Scientist: Which surface of the target does this binder cover? The target is the DUF2007 domain-containing protein from a Deltaproteobacteria bacterium, and the binder is an 81-residue minibinder.
Target sequence: MFETLEGVYATGDLFAIEVAKGVLESNGVFARIKEAGASPYPVSVVTGLADRILLTYPESAKRARELLRLAEEDGVLSGGSLLEG
Starting binder sequence: MSEAEREKERQNRALIRVAQLLQRAAEIHGVPLESLYSIRRYIRYLMRRNQDNPENMAILRELEREADVLVAEGERAAAAQ

Computed backbone of the complex, before any changes:
Amino acid sequence: MFETLEGVYATGDLFAIEVAKGVLESNGVFARIKEAGASPYPVSVVTGLADRILLTYPESAKRARELLRLAEEDGVLSGGSLLEG
Amino acid sequence: MSEAEREKERQNRALIRVAQLLQRAAEIHGVPLESLYSIRRYIRYLMRRNQDNPENMAILRELEREADVLVAEGERAAAAQ
């Protein structure tokens, strides 16, 4: 069974996206990086300069966003955008 | 496999991945300073999660020192411009 993945975070910084992926994975949340132009997944106008999207399973998306928001508050992440489902 | 064993494996994989990321940052000229700060903060985030694992803490302290070197180099380059 194949599931559609949901975008949760966007940035143009290849190091920031890897850190965001690391935050999710270290907490047991599946994460995959999609580069712009390789997927039909929509990217918001707000992230128009962001060419990397962090994806997860839809059922994990709420937890993923919470983890990433906390990471932003902690200063681990900056300069990217949390994506609304 | 127990939840404790799964957590340990997750943390071990995270260490390997952040070491690889730091190596990539060291090999690339002109990595943005903001990116280097983010990597260093992520190392510290992992340290908080691995406080009870002395072997992992030793590795993370070494990675933090390496990140400090890259940050210092980036700060000097920024100040020279």

Colleague: Mostly one helix of the target and the loops beside it. The target's Phe15, Val19, Gly22 and Val23 form a greasy strip, edged by the acidic Glu18 and Glu25. Beyond lie Ser26, Asn27 and Gly28, and a second edge runs from Asp74 to Val76. Two binder helices cover this. In the first, Arg10, Gln11, Arg17, Leu21 and Ala25 face the target; in the second, Ser35, Ser38, Ile39, Arg41, Tyr42, Tyr45, Arg48 and Arg49 do. Val31, in the loop between them, also meets Phe15.

Scientist: How firm is all this?

Colleague: It is computed, not measured: the structures are models, and every effect we discuss is read from a structure prediction model's score for the interface. Whether any of these designs really binds is unknown.

Scientist: Trial 1 has four edits: methionine in place of Glu7, glutamine in place of Ile28, proline in place of Arg41 and phenylalanine in place of Tyr45. Glu7 and Ile28 only graze Ser26 and Phe15. Arg41 hydrogen-bonds to the backbone of Gly75 and lies against Val76, while Tyr45 covers Val23 and Val76 and hydrogen-bonds to Asn27. If these edits were made, would you call the result a stronger or weaker binder?

Colleague: Weaker, and by a large margin, is the prediction. The model no longer places the complex with confidence, so there are no new contacts to read. Proline fits poorly inside a helix and cannot replace arginine's hydrogen bond, which may be part of the trouble. The starting design stays the best design so far.

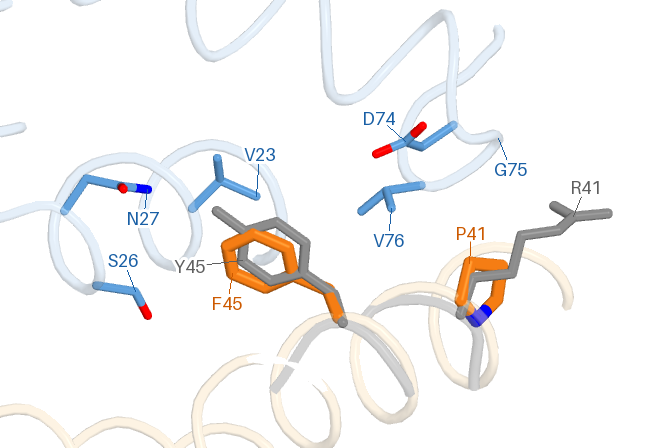
Phenylalanine in place of Tyr45 and proline in place of Arg41, with the old side chains gray, the new ones orange and the target's residues, including Val23, Asn27, Gly75 and Val76, in blue. Throughout, dashed lines are the polar contacts of just the one model drawn; a bond that most other predictions lack is treated as absent in the text.

Scientist: Trial 2 puts threonine in place of Ser38 and phenylalanine in place of Tyr42. Ser38 hydrogen-bonds to the backbone of Val76. Tyr42 lies over Val19, Gly22, Val23 and Val76 and hydrogen-bonds to the backbone of Gly22. Should I prioritize this pair when choosing which binders to make?

Colleague: Yes, prioritize it; binding is predicted to rise. Thr38 gives up the hydrogen bond but rests on Ala16 and Val19, and Phe42 keeps all of the tyrosine's packing without its hydrogen bond. Perhaps less polar side chains suit this greasy strip, though the two edits can't be separated. Both are carried forward.

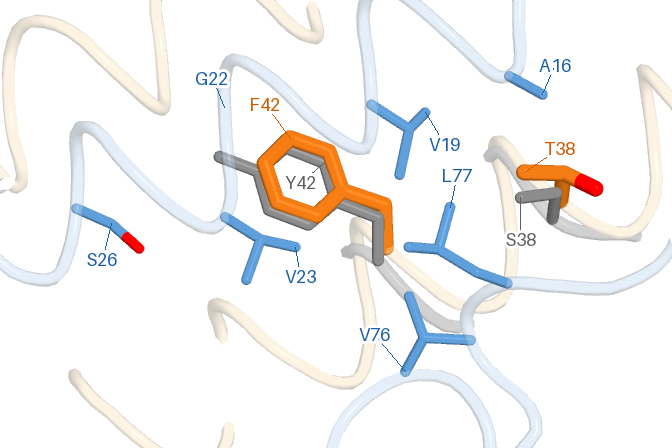
Phenylalanine in place of Tyr42 and threonine in place of Ser38, shown with the target's Ala16, Val19, Gly22, Val23 and Val76.

Scientist: Trial 3 has leucine in place of Ile39, tyrosine in place of Arg41, tyrosine in place of Phe42 and tyrosine in place of Leu46. Ile39 sits on Phe15, Arg41 holds the Gly75 backbone, Phe42 covers the valines, and Leu46 just reaches Ser26. Predict the outcome for complex formation with the target.

Colleague: Complex formation is predicted to be strongly disfavoured. No reliable pose survives. Tyr41 lacks the positive charge and reach of arginine, which may matter, but the starting design tolerated a tyrosine at 42, so that edit alone is not an obvious culprit. All four are dropped.

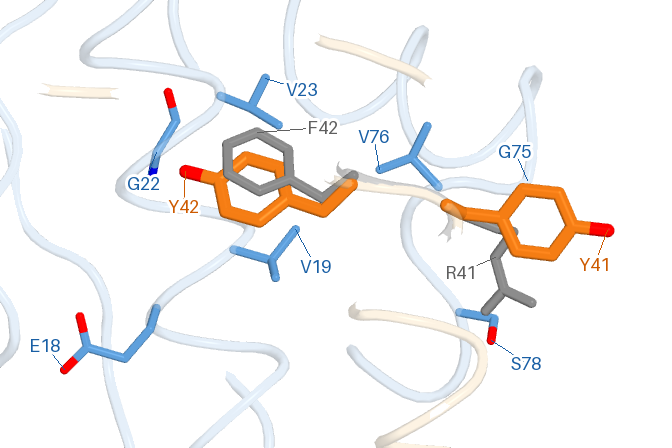
Tyrosine in place of Phe42 and of Arg41, the variant laid onto the earlier design's pose, near the target's Val19, Val23, Gly75 and Val76.

Scientist: In trial 4, methionine stands in place of Leu21, arginine in place of Ala25, aspartate in place of Ser35 and lysine in place of Arg41. Leu21 touches Glu18, Ala25 touches Phe15, Ser35 hydrogen-bonds to Asp13 and rests on Phe15, and Arg41 is as before. Does this variant bind more tightly than the best design so far?

Colleague: No; binding is predicted to be much weaker, and the pose is again uncertain. One likely contributor is Asp35, which would bring a negative charge towards the target's own Asp13. The best design so far is unchanged.

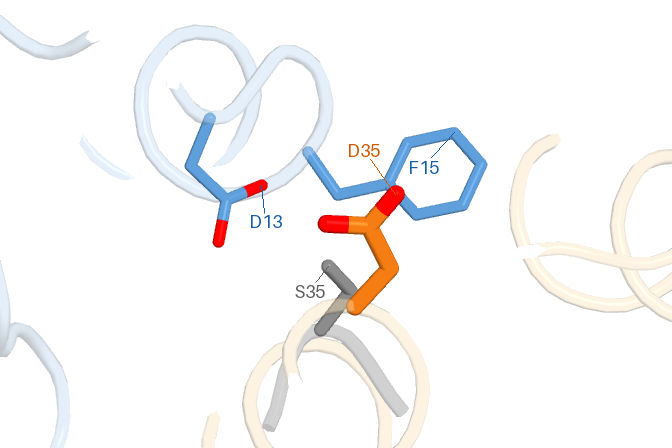
Aspartate in place of Ser35, shown with the target's Asp13 and Phe15.

Scientist: Trial 5 combines asparagine in place of Glu7, aspartate in place of Arg17, methionine in place of Ile28 and asparagine in place of Asp68. Arg17 has salt bridges to Glu18 and Glu25 but crowds the like-charged Lys21. Glu7 and Ile28 make only slight contact, and Asp68 makes no steady one. Stronger or weaker?

Colleague: Stronger, by the prediction. Met28 now rests on Phe15, and so does Leu21. Asp17 loses both salt bridges and sits near the like-charged Glu25, so its contacts don't explain a gain. Asn7 still only grazes Ser26, and Asn68 touches nothing steadily. Extra greasy cover on Phe15 is the likeliest help, but no edit can be credited alone. All four are carried forward.

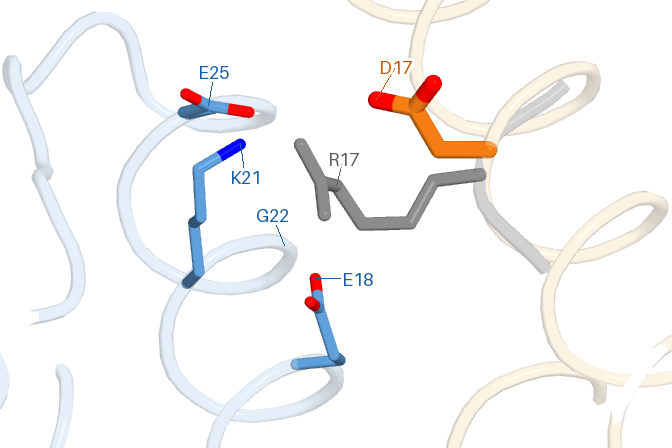
Aspartate in place of Arg17, shown with the target's Glu18, Lys21, Gly22 and Glu25.

Scientist: Trial 6 brings tryptophan in place of Ala25, phenylalanine in place of Ser35, threonine in place of Phe42 and histidine in place of Arg49. Ala25 and Ser35 meet Phe15, with Ser35 also bonded to Asp13. Phe42 covers the valine strip, and Arg49 hydrogen-bonds to Asn27 and the Ser26 backbone. Should I prioritize this set?

Colleague: No, deprioritize it; binding is predicted to fall sharply, with no trustworthy pose. Thr42 is small and not aromatic, so it could hardly cover what Phe42 does, though three other edits came with it. None is kept.

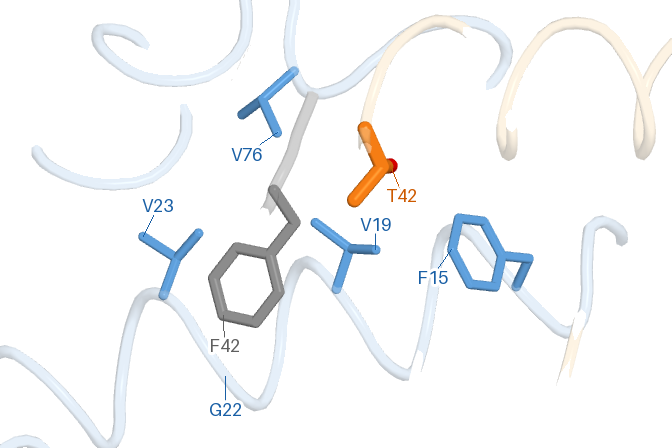
Threonine in place of Phe42, shown with the target's Phe15, Val19, Gly22, Val23 and Val76.

Scientist: Trial 7 offers phenylalanine in place of Arg10, asparagine in place of Asp17, tyrosine in place of Leu46 and lysine in place of Arg48. Arg10 lies on Ser26 and Gly28, Asp17 sits near Glu25, Leu46 grazes Ser26, and Arg48 forms a salt bridge with Asp74. What do you predict for complex formation?

Colleague: It is predicted to be strongly disfavoured. Phe10 keeps only Gly28, and Lys48 reaches nothing steadily despite its positive charge. Asn17 does gain a hydrogen bond to Glu25, and Tyr46 settles on Ser26. The lost salt bridge to Asp74 may outweigh those gains. The best design so far stands.

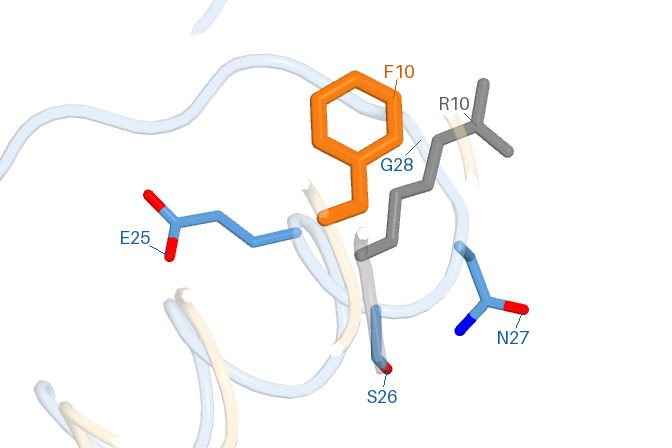
Phenylalanine in place of Arg10, shown with the target's Glu25, Ser26, Asn27 and Gly28.

Scientist: Trial 8 has valine in place of Ala14, asparagine in place of Met28, serine in place of Thr38 and methionine in place of Leu46. Ala14 and Leu46 only brush Ser26, Met28 covers Phe15, and Thr38 rests on Val19. Does it bind more tightly than the best design so far?

Colleague: No; binding is predicted to be weaker. Val14 gains packing on Gly22, Glu25 and Ser26, and Ser38 regains the hydrogen bond to the Val76 backbone. Met46 changes little, but Asn28 no longer touches the target steadily. Losing a greasy side chain from Phe15 is a plausible cost. These edits are set aside.

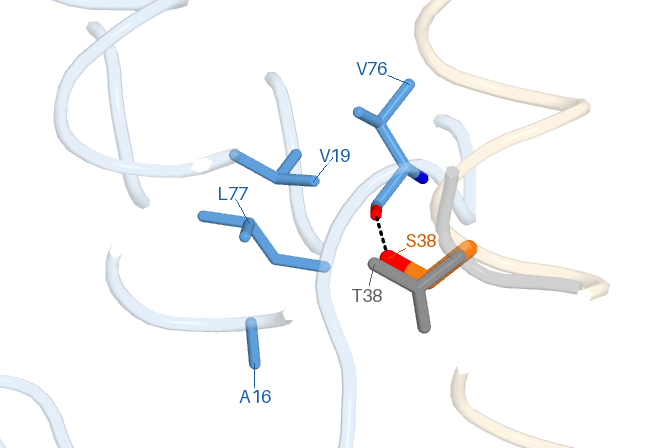
Serine in place of Thr38, shown with the target's Ala16, Val19, Val76 and Leu77.

Scientist: Trial 9 puts leucine in place of Ala14, alanine in place of Leu21, leucine in place of Ala25 and isoleucine in place of Arg49. Ala14 has slight contact with Ser26, Leu21 touches Phe15 and Glu18, Ala25 touches Phe15, and Arg49 makes its two hydrogen bonds. Stronger or weaker?

Colleague: Much weaker, as predicted, and the complex can't be placed confidently. The edits change bulk at three positions on the first helix, which may upset its fit, while Ile49 cannot make arginine's hydrogen bonds. The contributions can't be divided. Nothing is carried forward.

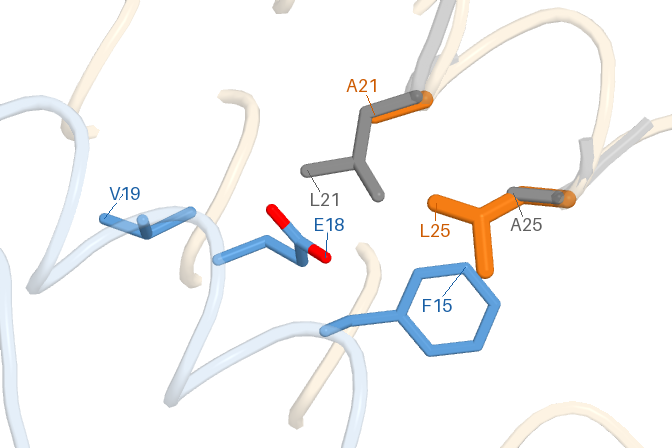
Alanine in place of Leu21 and leucine in place of Ala25, the variant laid onto the earlier design's pose, near the target's Phe15, Glu18 and Val19.

Scientist: Trial 10 is histidine in place of Leu21 and methionine in place of Thr38. Leu21 covers Phe15 and Glu18; Thr38 rests on Val19. Is this a pair to prioritize?

Colleague: No, deprioritize it; predicted binding falls a long way. The binder shifts on the target. His21 loses steady contact, while Met38 touches both Ala16 and Val19. Arg10 comes away from Ser26 and Gly28. The more polar histidine may suit the Phe15 side poorly, but Met38 could share the blame. The best design so far keeps Leu21 and Thr38.

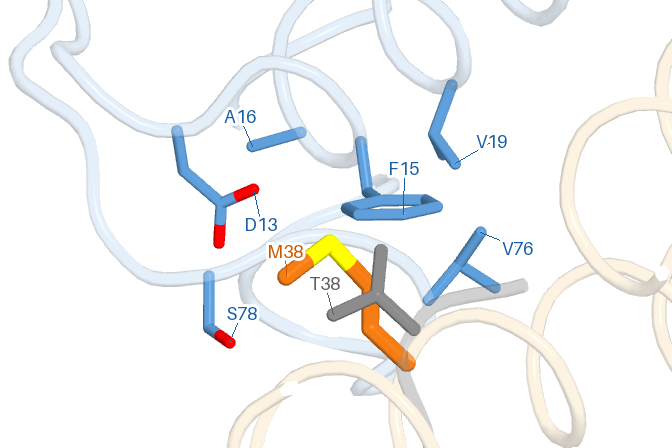
Methionine in place of Thr38, shown with the target's Asp13, Phe15, Ala16, Val19 and Val76.

Scientist: Trial 11 has alanine in place of Arg6, leucine in place of Asp17, alanine in place of Arg49 and arginine in place of Ala58. Residues 6 and 58 have no steady contact, Asp17 sits near Glu25, and Arg49 bonds to Asn27 and the Ser26 backbone. Predict the effect on complex formation.

Colleague: Predicted to leave complex formation essentially unaffected. Leu17 slightly touches Glu18 and Gly22, Ala49 loses both hydrogen bonds, and positions 6 and 58 stay out of contact. Relief of the like charges at 17 might offset the loss at 49, but that is a guess. The edits are not adopted.

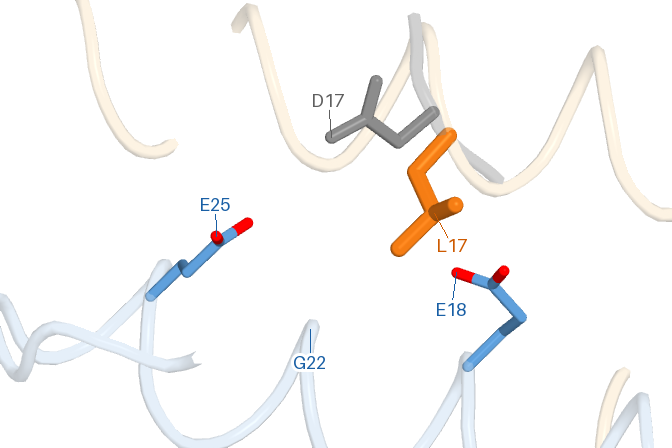
Leucine in place of Asp17, shown with the target's Glu18, Gly22 and Glu25.

Scientist: Trial 12 pairs tryptophan in place of Asp17 with proline in place of Ala25. Asp17 is beside Glu25, and Ala25 is against Phe15. Tighter than the best design so far?

Colleague: No; binding is predicted to be far weaker. Trp17 packs on Glu18, but Pro25 loses Phe15, as does Met28, and Leu21 leaves Glu18. Proline tends to disturb a helix, which could explain the wider losses. Neither edit is kept.

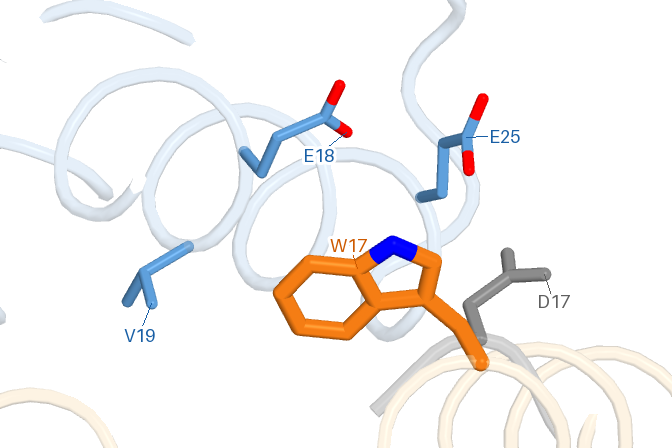
Tryptophan in place of Asp17, shown with the target's Glu18, Val19 and Glu25.

Scientist: Trial 13 is glutamate in place of Tyr45 and isoleucine in place of Leu46. Tyr45 covers Val23 and Val76 and bonds to Asn27; Leu46 barely reaches Ser26. Stronger or weaker?

Colleague: Weaker by a wide margin, the model predicts, with no dependable pose. Glutamate puts a charge where an aromatic ring covered two valines, a likely mismatch. The edits are rejected.

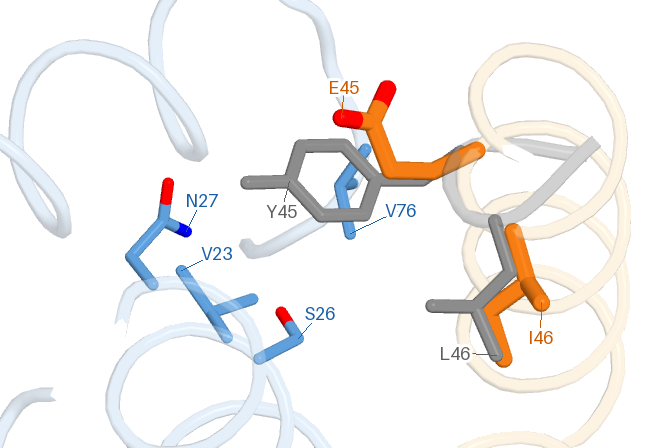
Glutamate in place of Tyr45 and isoleucine in place of Leu46, shown with the target's Val23, Ser26, Asn27 and Val76.

Scientist: Trial 14 again has glutamate in place of Tyr45, now with tyrosine in place of Arg48, the partner of Asp74. Would you prioritize it?

Colleague: No, deprioritize it; a large drop in binding is predicted, and the pose is lost. Besides the change at 45, Tyr48 has no positive charge to pair with Asp74. The best design so far remains.

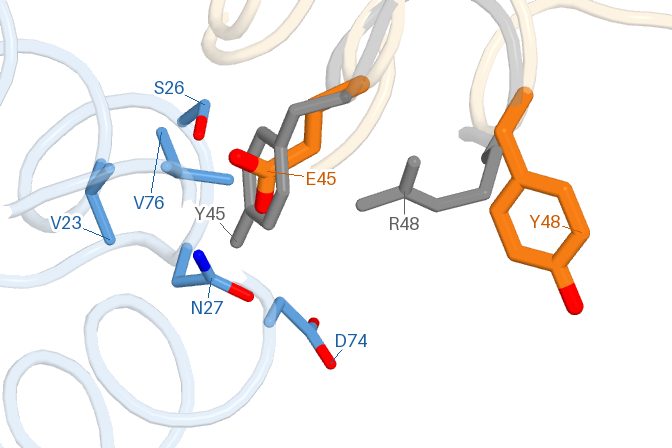
Glutamate in place of Tyr45 and tyrosine in place of Arg48, the variant laid onto the earlier design's pose, near the target's Val23, Asn27, Asp74 and Val76.

Scientist: Trial 15 is arginine in place of Ala25, which rests on Phe15, and alanine in place of Leu46, with its faint touch on Ser26. What happens to complex formation?

Colleague: It is predicted to be strongly disfavoured. Arg25 still packs on Phe15 and even gains a salt bridge with Glu18, but the binder shifts, and Arg10 and Gln11 lose their former contacts around Ser26 and Gly28. The longer arginine may push the helix out of place. Both edits are dropped.

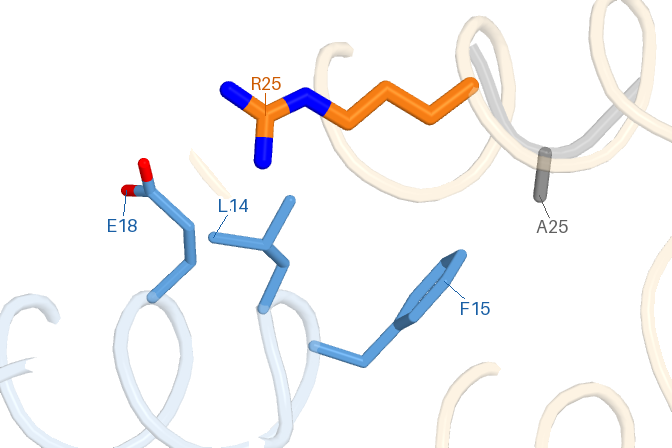
Arginine in place of Ala25, the old binder laid onto the new pose, with the target's Leu14, Phe15 and Glu18.

Scientist: Trial 16 has lysine in place of Arg10, isoleucine in place of Ala25, aspartate in place of Ser35 and lysine in place of Thr38. Arg10 meets Ser26 and Gly28, Ala25 meets Phe15, Ser35 bonds to Asp13, and Thr38 lies on Val19. Does this one bind more tightly?

Colleague: No; much weaker binding is predicted. Lys10 keeps only Gly28, and Ile25 stays on Phe15. Lys38 gains a salt bridge with Asp13, but Asp35 now faces that same residue with a like charge. Met28 also leaves Phe15, and Phe42 leaves Val76. The repulsion at Asp13 may contribute. No edit is carried forward.

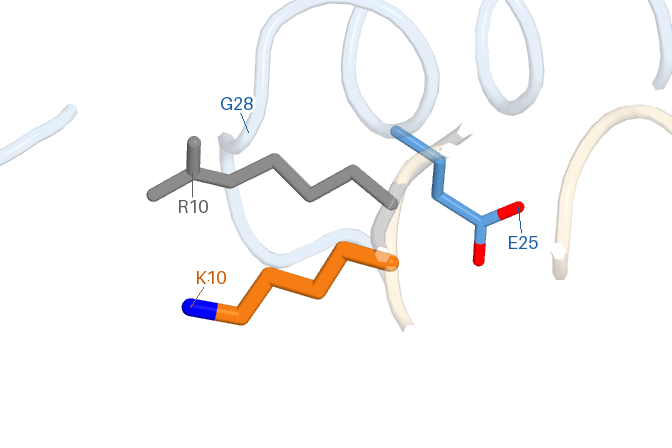
Lysine in place of Arg10, the old binder laid onto the new pose, with the target's Glu25 and Gly28.

Scientist: Trial 17 is alanine in place of Arg6 and leucine in place of Arg24. Neither arginine has a steady contact. Stronger or weaker?

Colleague: Neither; predicted to be comparable to before. Leu24 gains packing on Phe15, while Ala6 touches nothing. Phe15 is already well covered, so one more neighbour may add little. The best design so far is retained.

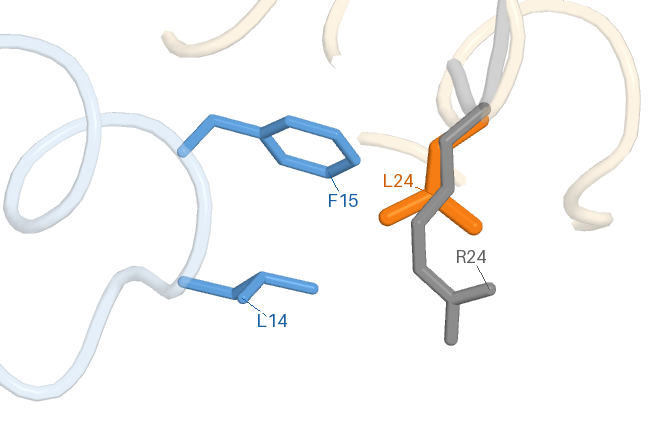
Leucine in place of Arg24, shown with the target's Leu14 and Phe15.

Scientist: Trial 18 has glutamate in place of Asp17, near Glu25, and valine in place of Arg49, with its hydrogen bonds to Asn27 and the Ser26 backbone. Should I prioritize it?

Colleague: No, deprioritize it; binding is predicted to fall. Glu17 keeps the like charge near Glu25, Val49 has no steady contact, and Arg10 loses Ser26. Losing polar contacts around Ser26 is the likely reason, though the edits came together. Neither is adopted.

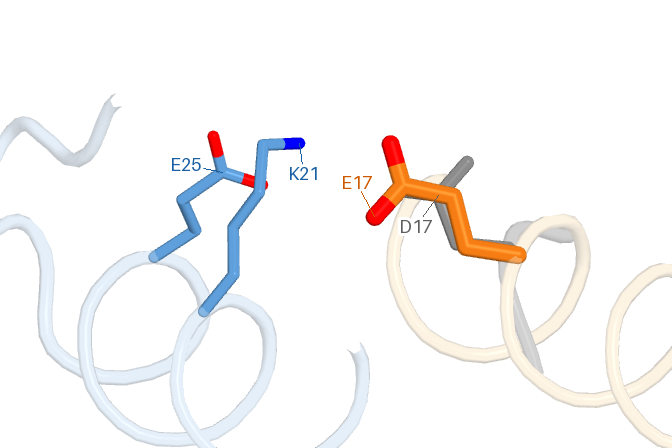
Glutamate in place of Asp17, shown with the target's Lys21 and Glu25.

Scientist: Which design is best overall, then?

Colleague: The one from trial 5, which also carries the edits of trial 2. It has Asn7, Asp17, Met28, Thr38, Phe42 and Asn68, and is predicted to be far better than the start, with a confident interface.
Final binder sequence: MSEAERNKERQNRALIDVAQLLQRAAEMHGVPLESLYTIRRFIRYLMRRNQDNPENMAILRELEREANVLVAEGERAAAAQ

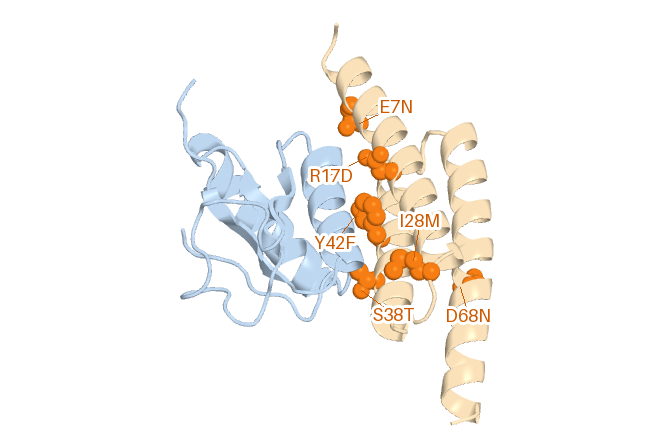
The whole final complex, with the target pale blue, the binder pale orange and the side chains that differ from the start as orange spheres.

Scientist: What does this target want from a binder?

Colleague: The predictions favor a greasy cover on the target's Phe15, from Leu21, Met28, Val31 and Ile39, with small Ala25 among them. Every replacement tried at 25, larger or proline, falls in a much weaker set, though always with other edits. At 42, an aromatic ring suits the valine strip; phenylalanine is in the best design, and threonine appears only in a failed set. Thr38 is favored beside it, while serine, methionine and lysine there all come in losing sets.

Scientist: And the polar edge?

Colleague: Keep Tyr45 over Val23 and Val76, Arg41 at the Gly75 backbone and Arg48 opposite Asp74; even lysine at 41 or 48 appears only in much weaker sets. Keep Ser35 by Asp13, and avoid aspartate there. Arg10 also looks worth keeping. Arg49 is less certain, since alanine there came with no predicted change, but valine, isoleucine and histidine sat in weaker sets. Position 17 is unsettled: aspartate is in the best design despite facing Glu25, and leucine came out about even. Positions 6 and 24 look free to vary. Most edits came in groups, so these are leanings to test one at a time.